# Side-chain chemistry in a minibinder for a FAS1-like dehydratase domain

How can a small protein pair with a strand lined with acidic side chains while also covering a neighbouring patch of aromatic, aliphatic and polar groups? That is the problem posed by this site on a bacterial FAS1-like dehydratase domain-containing protein. Every structure and effect described here comes from computer prediction rather than measurement.

Target sequence: MALDKQFIGREYGPYHYTLGEEKMREFTLAVGGAKPGAGTPGEPPAHVSPLLYDAQAAKAGPHGGLIAFPSFAVVFAIRPFSAAIADPALNINMQMLVHGEQDLEFLDVMRPGDVMTTTGRIADLYERARMGFVIVTSESRNQHGTLVVKGTWTAIIRG

Starting binder: MSKLEKIVLNLIEELRKALNDDDIQYTPEEVKEIIEKSDREKKGIVLFDNGNIKAWVEDGALKVRIRFPA

Predicted structure:
Amino acid sequence: MALDKQFIGREYGPYHYTLGEEKMREFTLAVGGAKPGAGTPGEPPAHVSPLLYDAQAAKAGPHGGLIAFPSFAVVFAIRPFSAAIADPALNINMQMLVHGEQDLEFLDVMRPGDVMTTTGRIADLYERARMGFVIVTSESRNQHGTLVVKGTWTAIIRG
Amino acid sequence: MSKLEKIVLNLIEELRKALNDDDIQYTPEEVKEIIEKSDREKKGIVLFDNGNIKAWVEDGALKVRIRFPA
């Protein structure tokens, strides 16, 4: 396998994603609903903070509104990485993908109605020990231009 | 409460809920102290690490690393 280093710096995006209150609520309940006996449909799990799933409680709380769990950011921040992996120019054999890593840096909260704009680029392409490494970085900004999440995404591909 | 304090507390709640581990707890005061110490000492302070998920505070931000087999 040969990763062509001329593609380092190749950009992907912008990608737009609007944070929907119902999707955020569904995600929060799914994360918290794994306990045995806590799976009553339509009811929040006993240990989930009302700040995370109930917009009325969240309005009274310290954040002034509903906020998403940090892991929800993957829904939109992964888009440049997905595009790079699927890019025909890189000629990546997805059947040979053996490992993934994601590093996320959170600089602000995510609220319903936020419009996230995500861009990314190939930060590095290299081979080591018969494995190919594809490193993509991403930045996601809200409708105010505020940087909310930065990501570094790694795919390791067997040669 | 600072922006970073809010983000960290939100992550702690997510980890506690997702891993079903009530021992994953930090008070707002503990979070504030961790953030201030990280800034004062210019180093990362680890909040959680189980080998697959690592979370820490560094450079004025919450950082999370997730590793998984493909």

The 70-residue binder lays its third strand alongside target residues Val98 to Phe106, while its first helix covers the surface around target Phe69. Each variant is compared with the parent sequence, meaning the best design so far, and a mutation is carried forward only if it improves on that parent.

## Variant 1

Q: Binder Ala18, in the first helix, only grazes target Val31. What happens to predicted affinity when A18T is introduced?

A: Predicted affinity holds steady. Threonine makes the same glancing contact, so its extra methyl and hydroxyl probably find little to engage.

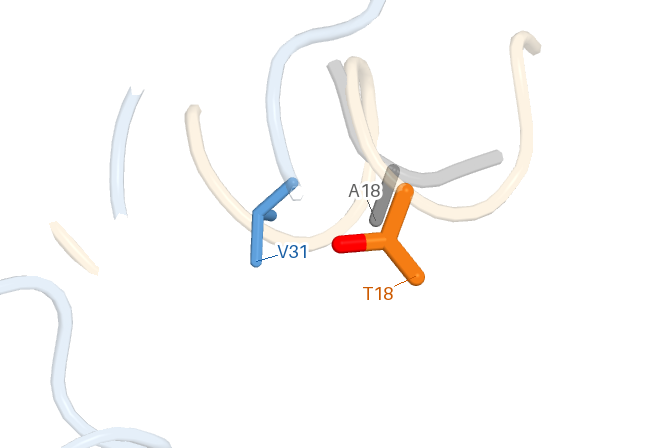
A18T beside target Val31, with the old side chain in gray, the new one in orange and target residues in blue. Throughout, dashed lines are the polar contacts of just the one model drawn; a bond that most other predictions lack is treated as absent in the text.

## Variant 2

Q: Arg65, on the binder's pairing strand, rests against target Glu101 and forms a salt bridge with Asp103. Does R65K improve predicted binding?

A: No, it is predicted to be roughly neutral. Lysine bridges to both acids, while binder Ile66 loses its packing against target Gln102. Either positive side chain seems to suit this acidic pair.

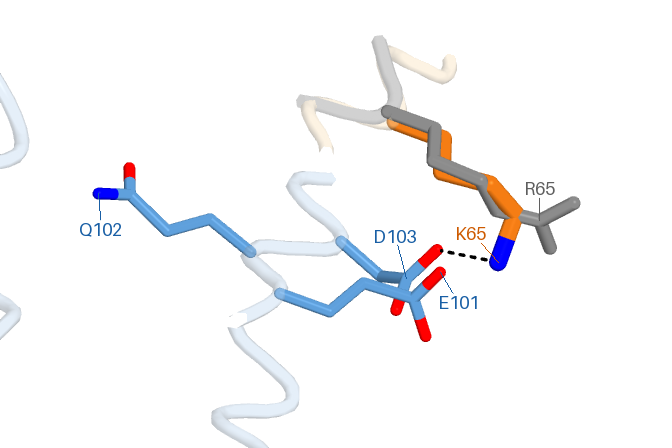
R65K with target Glu101, Gln102 and Asp103.

## Variant 3

Q: Glu14, in the binder helix, lies against target Phe69, Pro70 and Ser71, hydrogen bonding to the serine's backbone and side chain. Would you expect E14V to destabilise the complex?

A: Yes, the modelled complex is greatly destabilised. Valine touches only Phe69, the binder shifts, and its Asn10 loses contact with that ring. Valine's side chain cannot accept hydrogen bonds, which probably explains the cost.

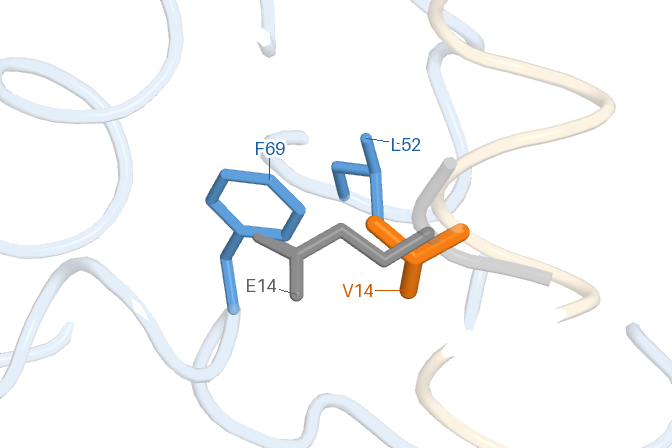
E14V near target Leu52 and Phe69, with the old binder laid onto the new pose.

## Variant 4

Q: The binder's last residue, Ala70, touches target Leu97 and Val98 and shares a backbone hydrogen bond with the latter. So if I introduce A70V, does predicted binding go down?

A: No, it holds steady in the prediction. Valine keeps the same contacts, suggesting that extra bulk adds little at this end of the chain.

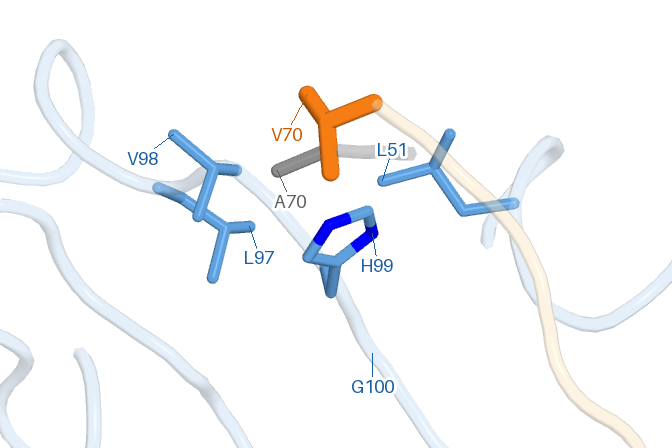
A70V with target Leu97, Val98 and their neighbours.

## Variant 5

Q: Arg67, on the binder strand, forms a salt bridge with target Glu101. What happens to computed affinity with R67Y?

A: Computed affinity falls. Tyrosine lies against target His99 and Glu101, but the salt bridge is gone, and binder Arg65 stops packing against Glu101. A neutral ring is apparently a poor trade for a complementary charge.

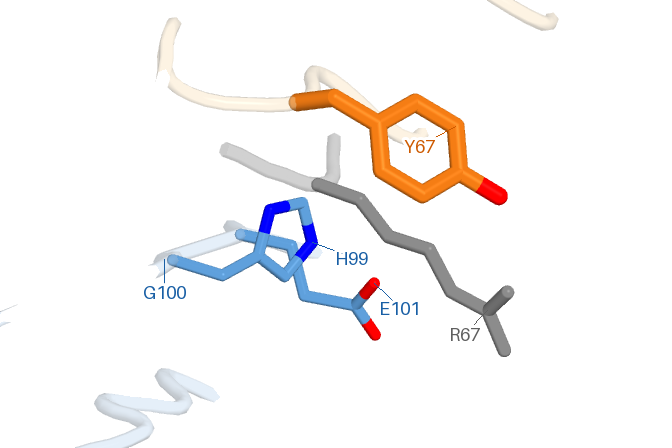
R67Y with target His99, Gly100 and Glu101.

## Variant 6

Q: Leu62, on the binder strand, meets target Phe106 through both packing and a backbone hydrogen bond. Does L62W improve predicted binding?

A: No, it makes predicted binding worse. Tryptophan keeps both interactions, but the binder moves: its Leu11 now reaches target Phe106 and its Asn10 leaves target Phe69. The large indole may fit only by displacing the helix.

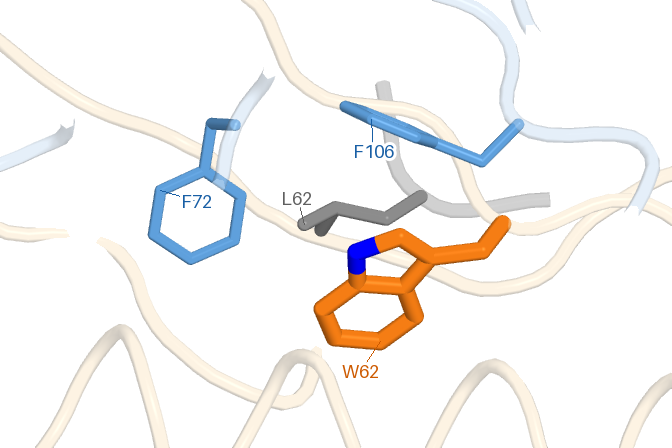
L62W with target Phe72 and Phe106.

## Variant 7

Q: Ile7, in the binder helix, nestles against target Phe106, Leu107, Asp108 and Val109. Would you expect I7S to destabilise the complex?

A: Yes, a large loss of stability is predicted. Serine only brushes Asp108 and Val109. It is probably too small and polar to cover this mostly hydrophobic patch.

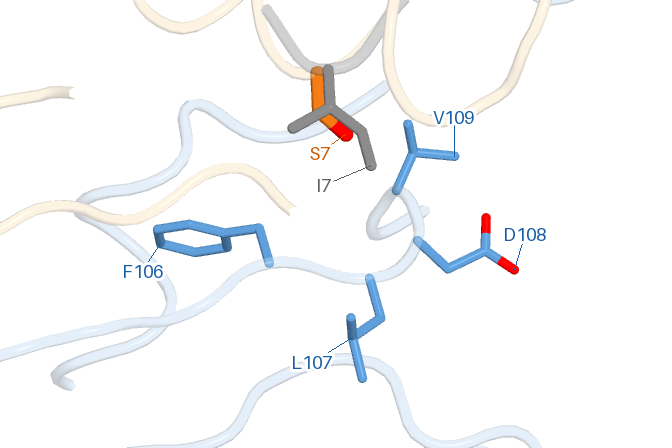
I7S with target Phe106, Leu107, Asp108 and Val109.

## Variant 8

Q: Binder Glu14 hydrogen bonds to target Ser71 beside the nonpolar Phe69 and Pro70. So if I introduce E14I, does predicted binding go down?

A: Yes, predicted binding drops sharply. Isoleucine contacts only Phe69, the binder shifts, and its Asn10 again loses that ring. As with valine, hydrophobic surface seems unable to replace the carboxylate's hydrogen bonds.

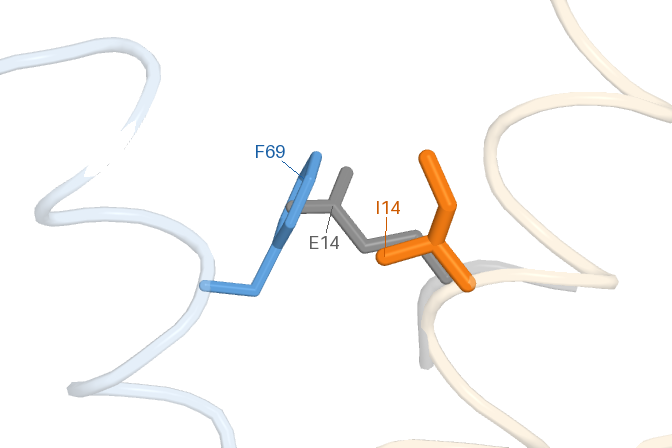
E14I beside target Phe69, with the old binder superimposed on the new pose.

## Variant 9

Q: Lys63, on the binder strand, lies against target Glu105. What happens to modelled affinity when K63D is introduced?

A: Modelled affinity falls steeply. Aspartate puts a negative charge close to Glu105, and the packing disappears. Repulsion between the paired strands is the likely cause, perhaps compounded by aspartate's low preference for strands.

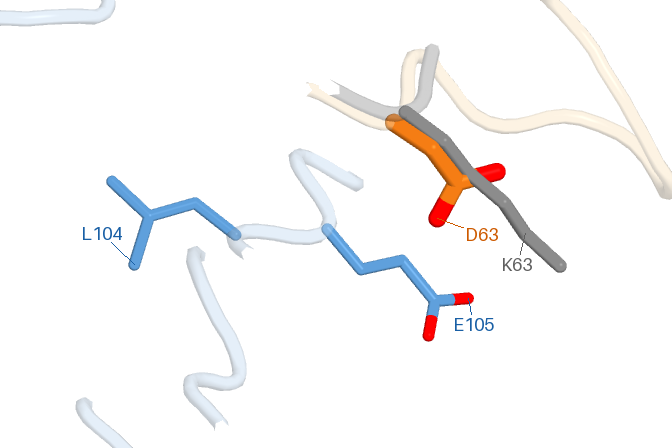
K63D with target Leu104 and Glu105.

## Variant 10

Q: Binder Ile7 covers the target stretch from Phe106 to Val109. Does I7H improve predicted binding?

A: No, binding is predicted to worsen. Histidine touches target Phe106, Asp108 and Val109 and hydrogen bonds to the Asp108 backbone, but misses Leu107. The binder also moves, separating its Asn10 from target Phe69. The new bond apparently cannot repay a poorer hydrophobic fit.

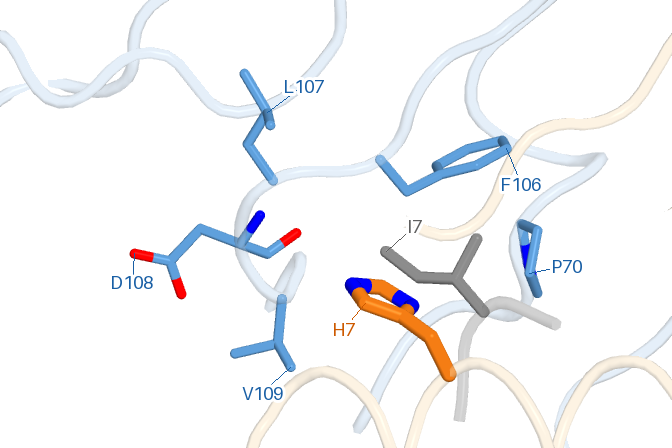
I7H with target Pro70 and Phe106 through Val109.

## Variant 11

Q: Binder Ile7 meets target Phe106 through Val109 with a branched hydrocarbon side chain. Would you expect I7L to destabilise the complex?

A: No, predicted stability stays about the same. Leucine preserves all those contacts. Set beside serine and histidine, it suggests that aliphatic bulk matters more here than where the side chain branches.

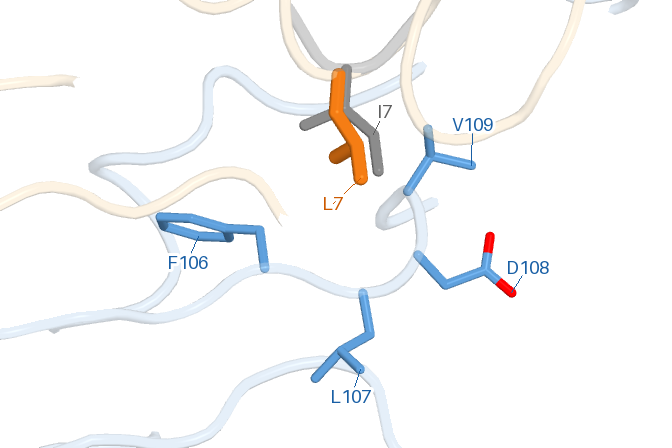
I7L with target Phe106 through Val109.

## Variant 12

Q: Binder Glu14 reaches past target Phe69 and Pro70 to hydrogen bond with Ser71. So if I introduce E14T, does computed binding go down?

A: Yes, computed binding drops a long way. Threonine touches target Leu52 and Phe69 but makes no bond to Ser71, and binder Asn10 loses its Phe69 contact. The hydroxyl probably lacks the reach. Like valine and isoleucine, threonine is also beta-branched, which may strain the helix.

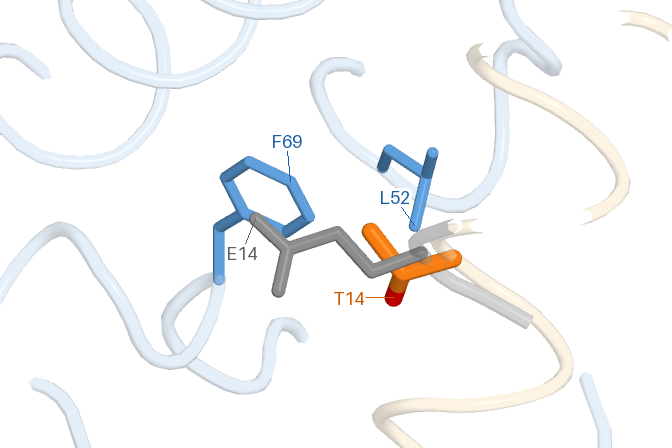
E14T near target Leu52 and Phe69, with the old binder overlaid on the new pose.

## Variant 13

Q: Leu11, midway along the binder helix, rests on target Pro70. What happens to predicted affinity with L11P?

A: Predicted affinity falls sharply, and the binder can no longer be placed reliably on the target. Proline lacks the amide hydrogen needed for helical hydrogen bonding, so it probably distorts the helix that presents Ile7 and Glu14.

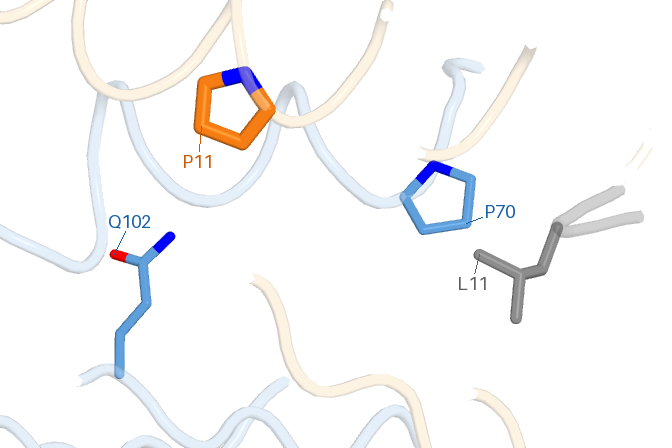
L11P near target Pro70 and Gln102, with the variant laid onto the parent's pose.

## Variant 14

Q: Asn20, in a binder loop, makes no lasting contact with the target. Does N20Q improve predicted binding?

A: No, the predicted effect is roughly neutral. Glutamine finds no consistent partner either, so lengthening this amide probably changes little at the interface.

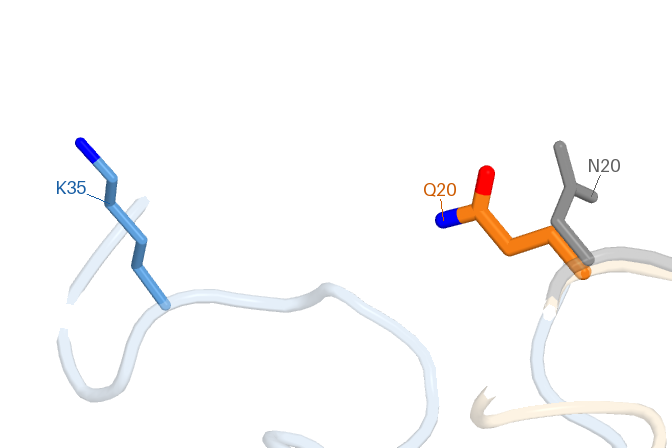
N20Q with target Lys35.

## Variant 15

Q: Lys17, near the end of the binder helix, leans on target Val31 and Gly32. Would you expect K17N to destabilise the complex?

A: No, the complex is predicted to be stabilised, and K17N joins the parent sequence. Asparagine lightly touches target Val31, Gly32, His47, Val48, Leu52 and Phe69. A short, neutral side chain may suit this largely nonpolar corner better than a long, charged one, though such faint contacts do not establish the cause.

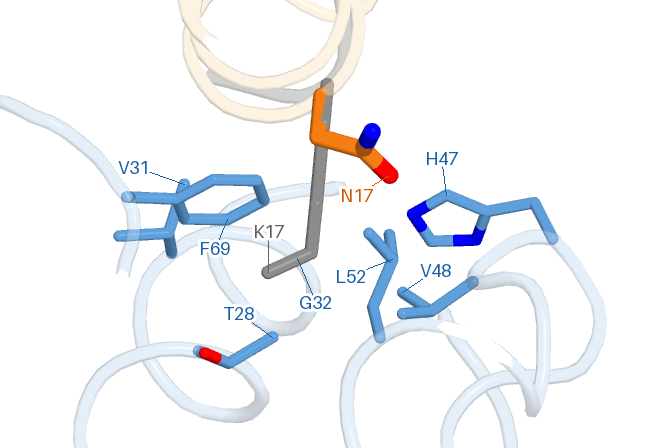
K17N among target Val31, Gly32, His47, Val48, Leu52 and Phe69.

## Variant 16

Q: In the new parent sequence, binder Leu62 still packs and pairs with target Phe106. So if I introduce L62K, does predicted binding go down?

A: Yes, predicted binding drops. Lysine has no stable target contact, and the strand slips out of register: binder Val64 pairs with target Phe106 instead of Leu104, and binder Arg65 forms a salt bridge with target Glu105. Together with L62W, this suggests that a medium-sized hydrophobic residue helps seat the binder.

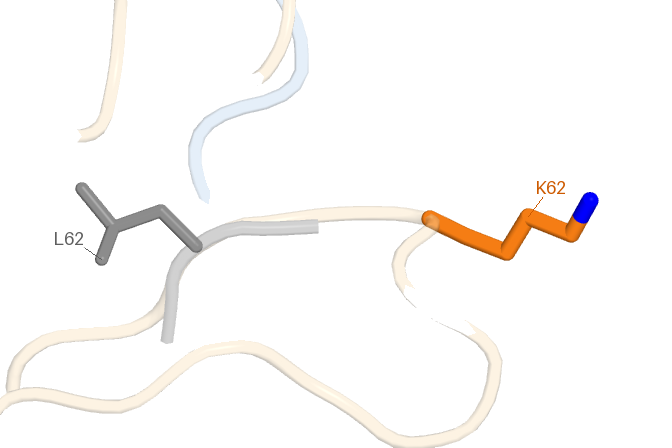
L62K with the old binder laid onto the new pose and no target residue near enough to draw.

## Variant 17

Q: Binder Ile7 now sits against target Phe106, Leu107 and Asp108. What happens to computed affinity when I7R is introduced?

A: Computed affinity falls greatly, and no dependable bound arrangement emerges. Despite the nearby acid, a long, charged side chain is probably a poor match for a patch that accommodates isoleucine and leucine.

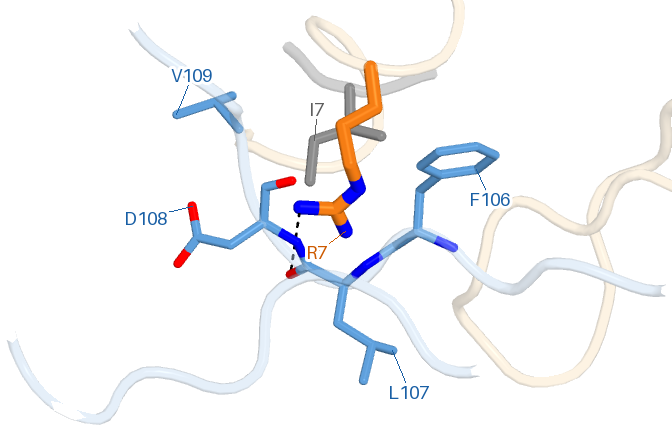
I7R with target Phe106 through Val109.

## Variant 18

Q: Binder Leu11 contacts target Pro70 from the middle of the helix. Does L11Y improve predicted binding?

A: Yes, predicted binding improves, and L11Y joins K17N in the parent sequence. Tyrosine still rests on Pro70. Binder Ala61 gains contact with target Leu107, while binder Glu14 leaves Pro70 and binder Phe68 loses a hydrogen bond to target His99. Aromatic rings often stack well on proline, a plausible reason that these mixed changes cannot confirm.

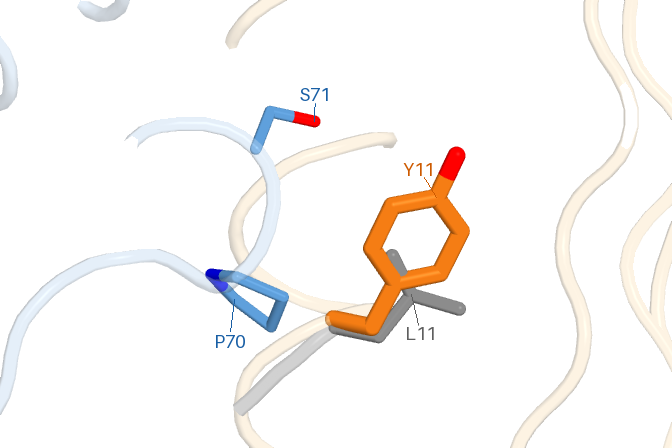
L11Y with target Pro70 and Ser71.

## Variant 19

Q: Ile66, on the binder strand, lies against target Gln102 and shares a backbone hydrogen bond with it. Would you expect I66S to destabilise the complex?

A: No, modelled stability stays about the same, so the parent sequence keeps isoleucine. Serine retains the backbone bond and exchanges the packing for another hydrogen bond to Gln102, apparently an even trade.

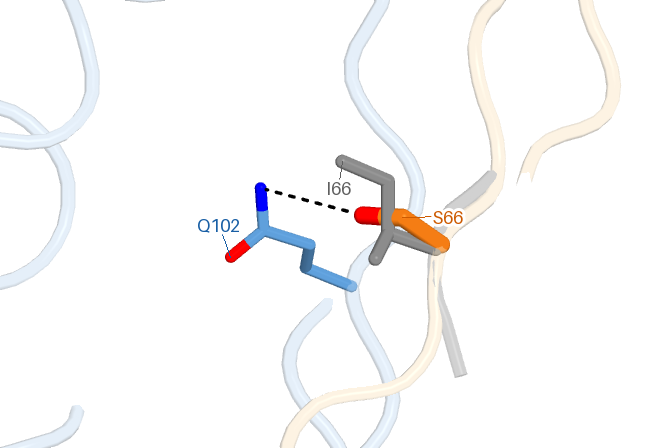
I66S with target Gln102.

## What this target wants from a binder

The best design in the series is L11Y+K17N, which is predicted to bind far better than the starting binder.

Its sequence: MSKLEKIVLNYIEELRNALNDDDIQYTPEEVKEIIEKSDREKKGIVLFDNGNIKAWVEDGALKVRIRFPA

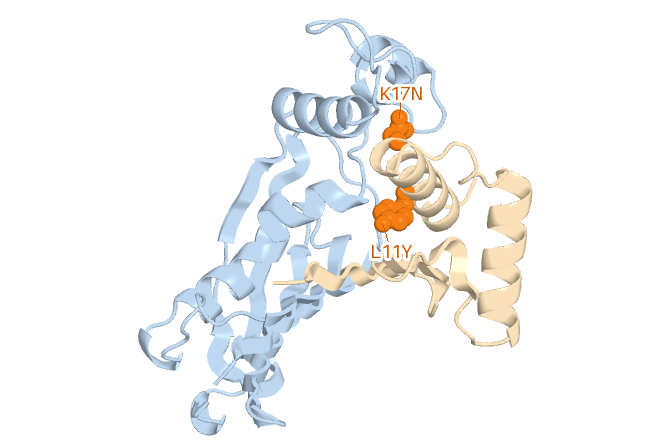
The whole final complex, with the target in pale blue, the binder in pale orange and the L11Y+K17N side chains as orange spheres.

The predictions favor a binder strand whose backbone pairs with target Val98, Gly100, Gln102, Leu104 and Phe106, and whose positive side chains face the intervening acids. On the binder, that means lysine at 63, arginine or lysine at 65, and arginine at 67. Leucine at 62 suits target Phe106. Binder positions 18, 20, 66 and 70 each tolerate the one substitution tried.

On the binder helix, the predictions favor isoleucine or leucine at 7, glutamate at 14 to hydrogen bond with target Ser71, tyrosine at 11 against target Pro70, and asparagine over lysine at 17.

They disfavor polar or charged residues at binder position 7, proline at 11, and beta-branched replacements for the carboxylate at 14. Along the binder strand, they argue against tryptophan or lysine at 62, tyrosine in place of the charge at 67, and especially aspartate at 63, next to target Glu105.